# How a nanobody meets a bacterial glycosyltransferase domain, one substitution at a time

The target is a glycosyl transferase family 1 domain-containing protein from Bacteria, and the binder is a nanobody. Residues are numbered sequentially along each chain.

Target sequence: MSNYRPVKNAPDVVRIFKLINDKIPSRLVLIGDGPDAPYCLRLADELGLKDRTTFLGGQDMVETILCKADLFLLPSASEAFGLAALEAMACGVPVVGSIVGGLPELVKDGEVGYLEPIGNVNAMATRSLELLSDKSLHQRMAENARKLTVEKFDTADIVKQYYQFYQEVLSA

Starting nanobody sequence: QVQLVESGGGLVQAGGSLRLSCAASGFTFSFLNMAWYRQAPGKEREWVAAIGPDGSFTKYADSVKGRFTISRDNAKNTVYLQMNSLKPEDTAVYYCYVFIDEEYWGQGTQVTVSA

A model of the two together, with the target as the first chain:
Amino acid sequence: MSNYRPVKNAPDVVRIFKLINDKIPSRLVLIGDGPDAPYCLRLADELGLKDRTTFLGGQDMVETILCKADLFLLPSASEAFGLAALEAMACGVPVVGSIVGGLPELVKDGEVGYLEPIGNVNAMATRSLELLSDKSLHQRMAENARKLTVEKFDTADIVKQYYQFYQEVLSA
Amino acid sequence: QVQLVESGGGLVQAGGSLRLSCAASGFTFSFLNMAWYRQAPGKEREWVAAIGPDGSFTKYADSVKGRFTISRDNAKNTVYLQMNSLKPEDTAVYYCYVFIDEEYWGQGTQVTVSA
Repeated sequence: MSNYRPVKNAPDVVRIFKLINDKIPSRLVLIGDGPDAPYCLRLADELGLKDRTTFLGGQDMVETILCKADLFLLPSASEAFGLAALEAMACGVPVVGSIVGGLPELVKDGEVGYLEPIGNVNAMATRSLELLSDKSLHQRMAENARKLTVEKFDTADIVKQYYQFYQEVLSA
Repeated sequence: QVQLVESGGGLVQAGGSLRLSCAASGFTFSFLNMAWYRQAPGKEREWVAAIGPDGSFTKYADSVKGRFTISRDNAKNTVYLQMNSLKPEDTAVYYCYVFIDEEYWGQGTQVTVSA
């Protein structure tokens, strides 16, 4: 068993993708240059996913990439900020992620995506396959995501809320 | 220091009810998602239910949907699990759980459901 890590389950995105790709041939785009990036690349190679996985380092124009996606995966606790989730939702991209941080307030489970327990790769893959297989469900969640983003959330406020949340929790 | 202390477990007949409590301290309880997990003898720990900071988000494992209700009282820094229509399969040690910068677990409370 591995020791505790601040970014526990960061490689789960690759494990979820394996289960998705086994049923529906797909592509994974990994964005970021955090400490888990080399491990995710190694895991993708070990699982035979190298030719279906594109790794993009840190990107300032995440919205351009996200607007081409069918689905956005946030299985890791290190995704607690949720800025990328907000940007995906603004592009009409449903989110499948973990029950951590402020994601339950941003990703309305069953309406704009799905939230599952951290570490539950199988549940997240199942939800992803449902979304990728059902165009009417996908379209409804995409529209809900865009509407919620426009009506309720300012990107600066969301980032401020997550940052303040971590500072207050750790200082308690 | 983060502390989670479960209570309310015990022995109950199938079809009965129990209410578990988890008293939390050492962090700002009202900002965090809380969860219950359980572990039956010889099995891996499994997720049971989760609740968001203000209580409006709740989610349950399929095996307990409709029978268990998670709730919280932010004034008392306490999360609850109301367990109804208990089955022998619900026999386990139940753990309170929070993720902040890492995982934090309570010591657990035993629930035993007799046939």

The structures and binding effects described here are all computed predictions; none has been measured in an experiment.

## CDR3 beside the target's Ile118

The first mutant carries Y97F. In the starting nanobody, Tyr97 sits in CDR3 and makes only a light contact with the target's Ile118. The substitution keeps the aromatic ring and removes the hydroxyl group. It is predicted to be beneficial, and Phe97 joins the parent. The modelled contact with Ile118 is as light as before, so the contacts don't account for the gain. One possibility is that a less polar ring is more at ease beside a greasy isoleucine.

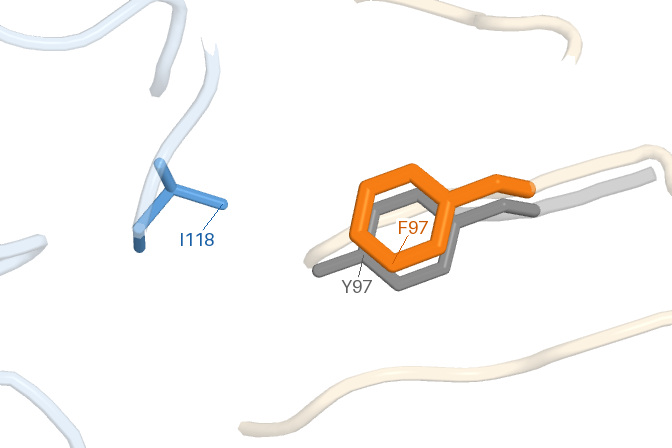
Close-up of Y97F, with the old side chain in gray, the new one in orange and the target's Ile118 in blue. The close-ups each come from a single predicted structure, whose polar contacts are dashed; the text goes by what most predictions agree on, which may be fewer bonds.

## CDR1 and CDR2 across the target's surface

The next mutant combines L32Y in CDR1, F57L in CDR2 and D101E in CDR3. In the parent, Leu32 lies against the target's Phe165 and Val169, while Phe57 is in contact with Ile99, Pro104 and Leu115. Asp101 has no lasting contact with the target. Together the three substitutions are predicted to be strongly deleterious, and the parent stays unchanged. The model finds no reliable placement for this mutant, so its new contacts can't be read. With three changes made at once, the loss can't be assigned to any one of them.

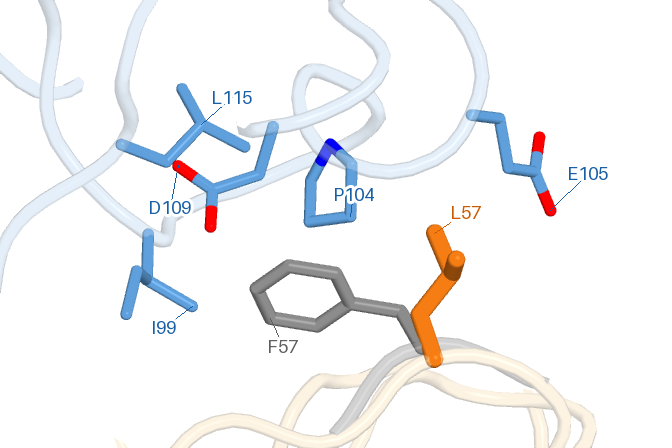
Close-up of F57L from the triple mutant, laid onto the parent's pose, with the target's Ile99, Pro104, Glu105, Asp109 and Leu115.

F31I changes another CDR1 residue. Phe31 of the parent rests on the target's Phe165, Glu168 and Val169. Replacing it with isoleucine is predicted to be neutral, and Phe31 is kept. Ile31 retains contact only with Glu168. Since two of three contacts disappear at no clear cost, this patch probably adds little to the predicted binding.

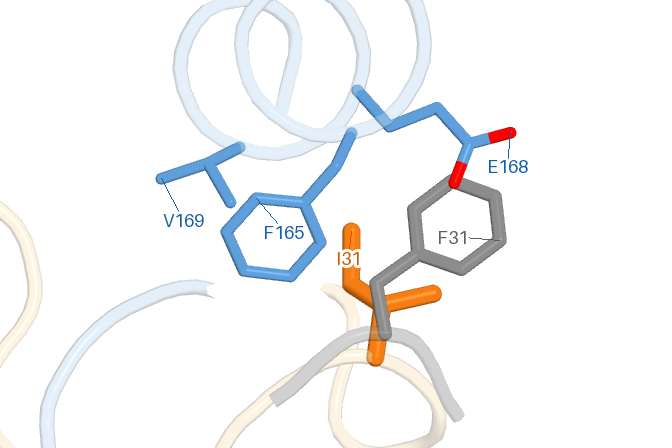
Close-up of F31I, with the target's Phe165, Glu168 and Val169.

F57L now appears alone. Phe57 reaches from CDR2 to the target's Ile99, Pro104 and Leu115, and leucine would keep the hydrophobic character but lose the ring. The substitution is expected to hurt binding badly, and the parent keeps Phe57. Again the model settles on no dependable pose. Greasiness alone seems not to be enough here; the larger, flat aromatic ring probably matters. This single change is also sufficient to produce a loss as severe as the triple mutant's.

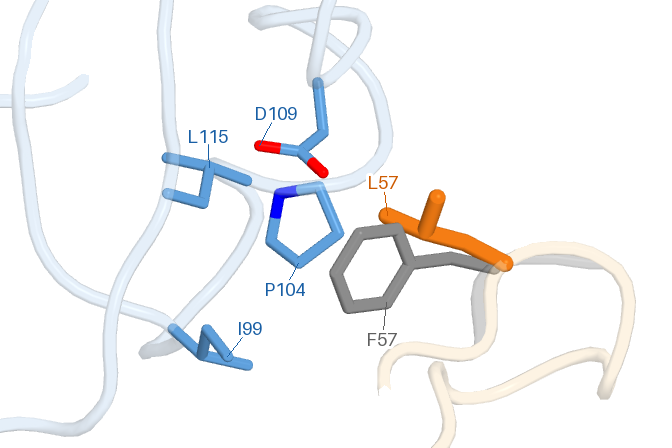
Close-up of F57L alone, laid onto the parent's pose, with the target's Ile99, Pro104, Asp109 and Leu115.

F57G goes further at the same position, removing the side chain that touches Ile99, Pro104 and Leu115. It too is predicted to be strongly deleterious, and Phe57 remains. No trustworthy set of new contacts emerges. The likely reason is simple: glycine has no side chain with which to replace the lost aromatic surface.

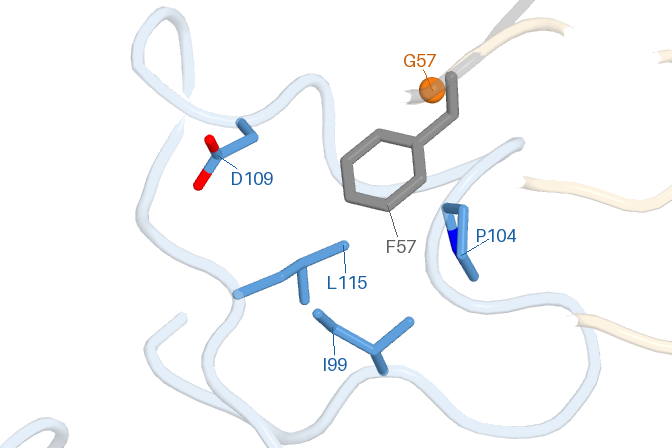
Close-up of F57G, laid onto the parent's pose, with the target's Ile99, Pro104, Asp109 and Leu115.

F31H returns to CDR1, where Phe31 touches Phe165, Glu168 and Val169 on the target. Histidine is smaller and more polar. The predicted effect is neutral, and the parent is not changed. His31 makes no lasting contact with the target at all, which supports the inference that this position has little influence on predicted binding.

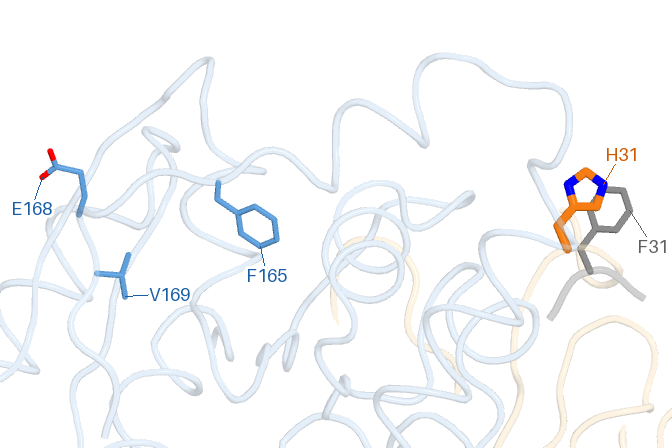
Close-up of F31H, with the target's Phe165, Glu168 and Val169.

Another triple mutant brings together N33D in CDR1, F57L in CDR2 and I100P in CDR3. Asn33 of the parent touches the target's Ile99 and forms a hydrogen bond to the backbone of Gly101. Phe57 contacts Ile99, Pro104 and Leu115, and Ile100 only grazes Val169. The combination is predicted to be strongly deleterious, so none of it is carried forward. The model gives no reliable pose. F57L is already damaging by itself, which could explain the result, but what N33D and I100P contribute can't be separated here.

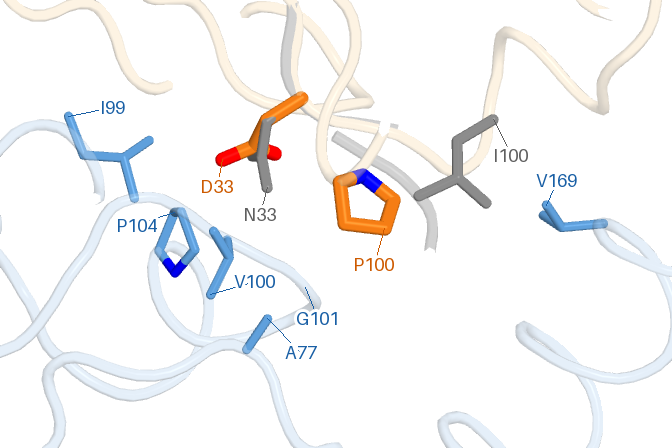
Close-up of N33D and I100P from the triple mutant, laid onto the parent's pose, with the target's Ala77, Ile99, Val100, Gly101, Pro104 and Val169.

## The edge of CDR1 and its Asn33

T28F places a large aromatic residue near the start of CDR1. Thr28 has only glancing contacts with the target's Glu168, Val169 and Ala172. The substitution is predicted to be deleterious, though less severely than the changes at Phe57, and Thr28 stays. The new side chain has no dependable modelled position. Its much greater bulk may be hard to accommodate, but the contacts can't confirm this.

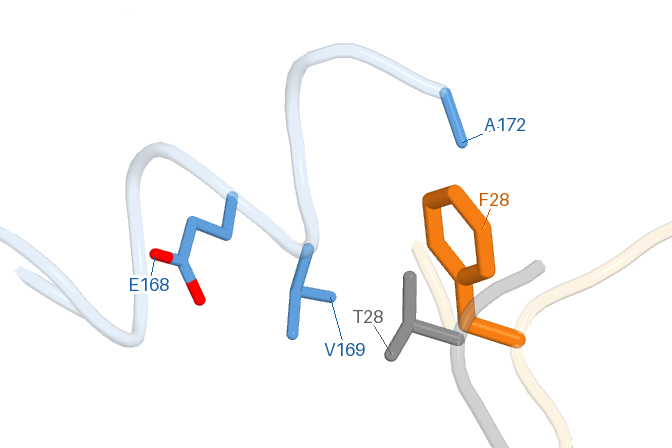
Close-up of T28F, with the target's Glu168, Val169 and Ala172.

N33D is now tested without companions. Asn33 sits against the target's Ile99 and hydrogen-bonds to the backbone of Gly101. Aspartate is almost the same size but carries a negative charge. It is expected to hurt strongly, and the parent retains Asn33. No new contacts can be trusted. Because size hardly changes, the added charge is the likeliest problem.

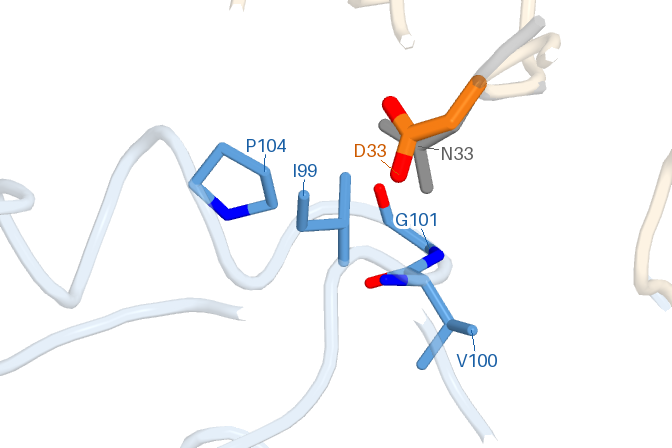
Close-up of N33D, with the target's Ile99, Val100, Gly101 and Pro104.

## Phe57 and Lys59 in CDR2

F57T puts a small, partly polar side chain where Phe57 meets Ile99, Pro104 and Leu115 of the target. The prediction is strongly deleterious, and phenylalanine is kept once more. As with leucine and glycine, the model offers no reliable pose. Threonine also lacks an aromatic ring and much of phenylalanine's bulk, a shortfall shared by all three replacements.

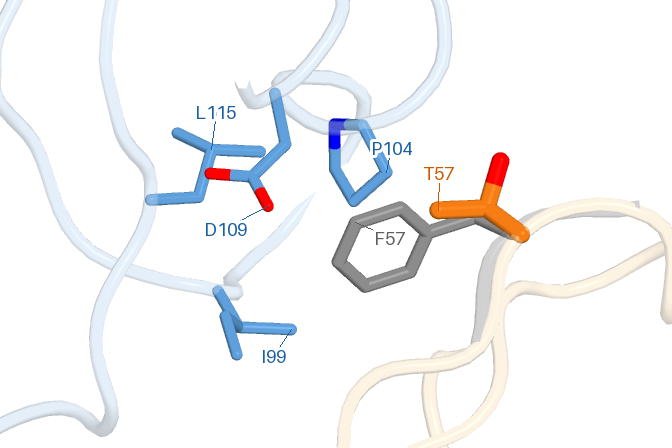
Close-up of F57T, laid onto the parent's pose, with the target's Ile99, Pro104, Asp109 and Leu115.

K59Q alters a charged residue nearby. In the parent, Lys59 forms salt bridges with the target's Asp109 and Glu116 and a hydrogen bond to the backbone of Leu115, despite having the like-charged Arg127 close by. Glutamine is polar but neutral. The substitution is predicted to be strongly deleterious, and Lys59 stays. No confident contacts replace the old ones. The loss of positive charge facing two acidic residues is a likely cause, since glutamine can't form salt bridges.

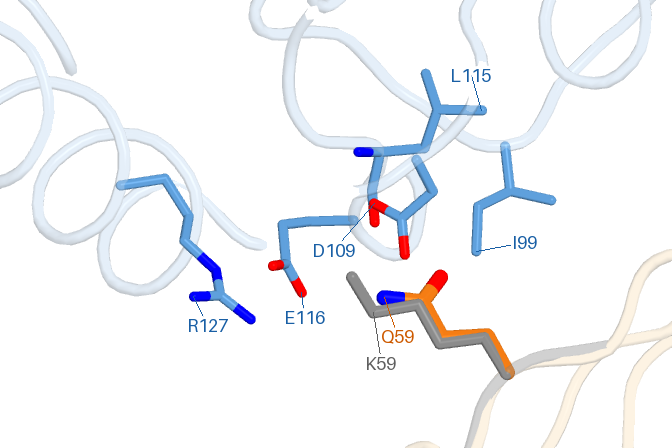
Close-up of K59Q, laid onto the parent's pose, with the target's Ile99, Asp109, Leu115, Glu116 and Arg127.

## Asn33 and Leu32 in CDR1

N33Y tests size at the position that touches Ile99 and hydrogen-bonds to the backbone of Gly101. Tyrosine can still form hydrogen bonds but is far larger than asparagine. It is expected to hurt binding strongly, so Asn33 remains in the parent. The model again fails to place the mutant dependably. The extra bulk is a plausible reason, and with N33D also unfavorable, both size and charge appear to matter here.

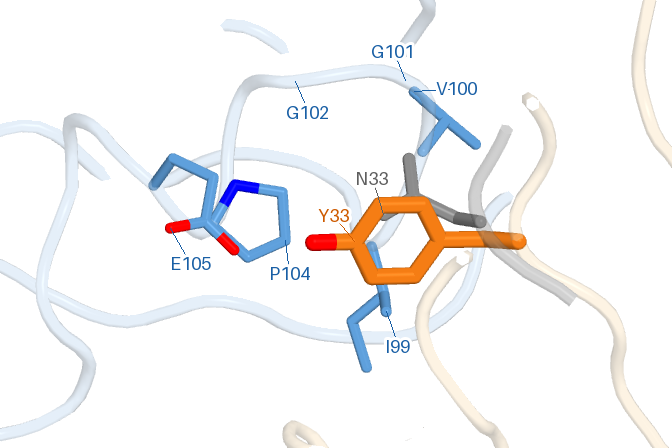
Close-up of N33Y, with the target's Ile99, Val100, Gly101, Gly102, Pro104 and Glu105.

L32Y is now on its own. Leu32 lies against the target's Phe165 and Val169. Its replacement by tyrosine is predicted to be neutral, and the parent keeps leucine. Tyr32 has no lasting contact with the target, so the leucine contacts are probably of little consequence to the predicted binding.

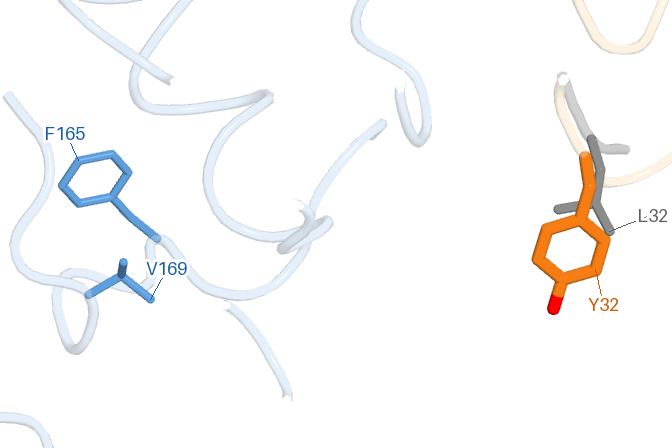
Close-up of L32Y, with the target's Phe165 and Val169.

## The CDR2 tip facing Glu105

P53R exchanges a compact, uncharged residue for a long, positively charged one. Pro53 has only a faint contact with the target's Glu105. The substitution is predicted to be beneficial, and Arg53 enters the parent alongside Phe97. Arg53 lies along Glu105 and forms a salt bridge with it, while Asn33 loses its contact with Ile99. The attraction between opposite charges is the likely source of the gain.

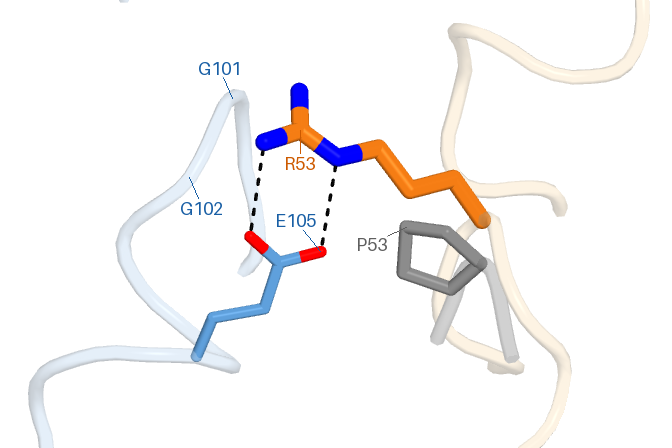
Close-up of P53R, with the target's Gly101, Gly102 and Glu105.

## CDR3 near Asn9, Ala77 and Ile118

E103Y is made near the end of CDR3, where Glu103 rests against the target's Lys8. Tyrosine gives up the negative charge for an aromatic ring with a hydroxyl group. It is expected to help, and Tyr103 is carried forward. The new residue hydrogen-bonds to Asn9, the binder's pose shifts, and Phe57 gains contact with Asp109. The new hydrogen bond may contribute, but the shift makes its share uncertain.

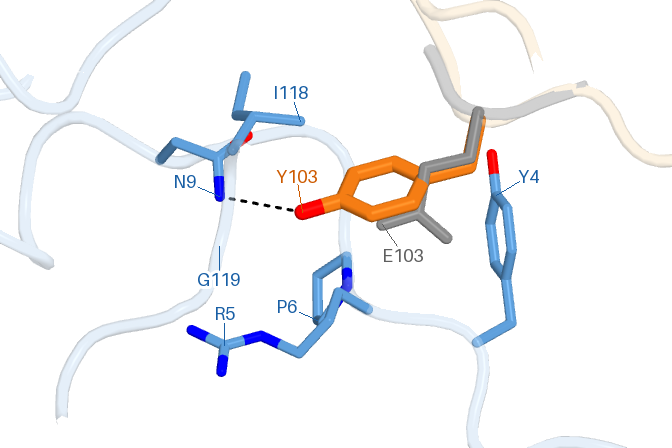
Close-up of E103Y, with the old binder laid onto the new pose and the target's Tyr4, Arg5, Pro6, Asn9, Ile118 and Gly119.

The last mutant joins D54N in CDR2 with F99Y and I100D in CDR3. Asp54 of the parent is close to the target's Glu105, which has the same negative charge. Phe99 touches Ala77, Val100 and Ile118, and Ile100 brushes Val169. The set is predicted to be beneficial, and all three substitutions are kept. Asn54 has a slight contact with Glu105, Tyr99 keeps Ala77 and Ile118 but not Val100, and Asp100 has no lasting contact. The pose shifts again, and Phe57 loses Asp109. Relief of the repulsion at Glu105 may help, but no single substitution can be given the credit.

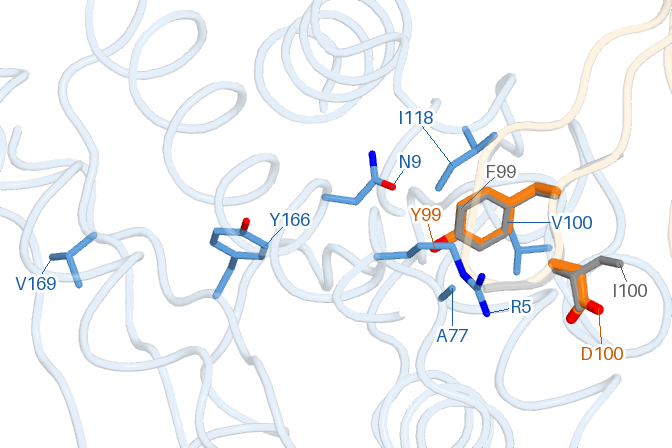
Close-up of F99Y and I100D, with the target's Arg5, Asn9, Ala77, Val100, Ile118, Tyr166 and Val169.

## The complete interface

This last mutant is the overall best design. It differs from the starting nanobody by Y97F, P53R, E103Y, D54N, F99Y and I100D, and its predicted improvement over that start is large.

Best nanobody sequence: QVQLVESGGGLVQAGGSLRLSCAASGFTFSFLNMAWYRQAPGKEREWVAAIGRNGSFTKYADSVKGRFTISRDNAKNTVYLQMNSLKPEDTAVYYCFVYDDEYYWGQGTQVTVSA

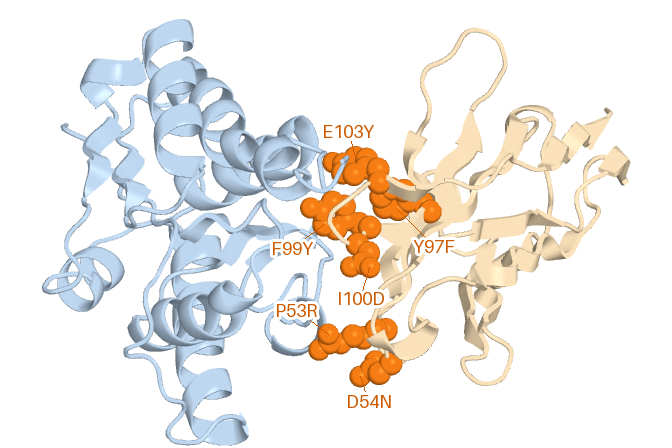
The whole complex, with the target in pale blue, the binder in pale orange and the side chains that differ from the start shown as orange spheres.

## What this target wants from a binder

The predictions favor a binder centered on CDR2. Position 57 needs phenylalanine against the target's Ile99, Pro104 and Leu115: leucine, threonine and glycine are all strongly unfavorable. Position 59 favors lysine, whose positive charge meets Asp109 and Glu116; neutral glutamine is a poor substitute. At position 53, arginine adds a favorable partner for Glu105. Avoiding negative charge at neighboring position 54 is sensible, though D54N was tested only in company.

In CDR1, position 33 favors asparagine, small and uncharged, beside Ile99 and the backbone of Gly101. Aspartate and tyrosine are both to be avoided. Positions 31 and 32 are more tolerant, and their contacts around Phe165 and Val169 look dispensable. A bulky phenylalanine at position 28 is best avoided.

In CDR3, the predictions favor phenylalanine at position 97, near Ile118, and tyrosine at position 103, near Asn9. Tyrosine at position 99 is compatible with Ala77 and Ile118, and aspartate at position 100 is tolerated within the best design, but their separate effects remain unknown. Trp47 and Ala50 also touch the target, at Pro117 and Ile99 respectively; neither was varied, so their importance is untested.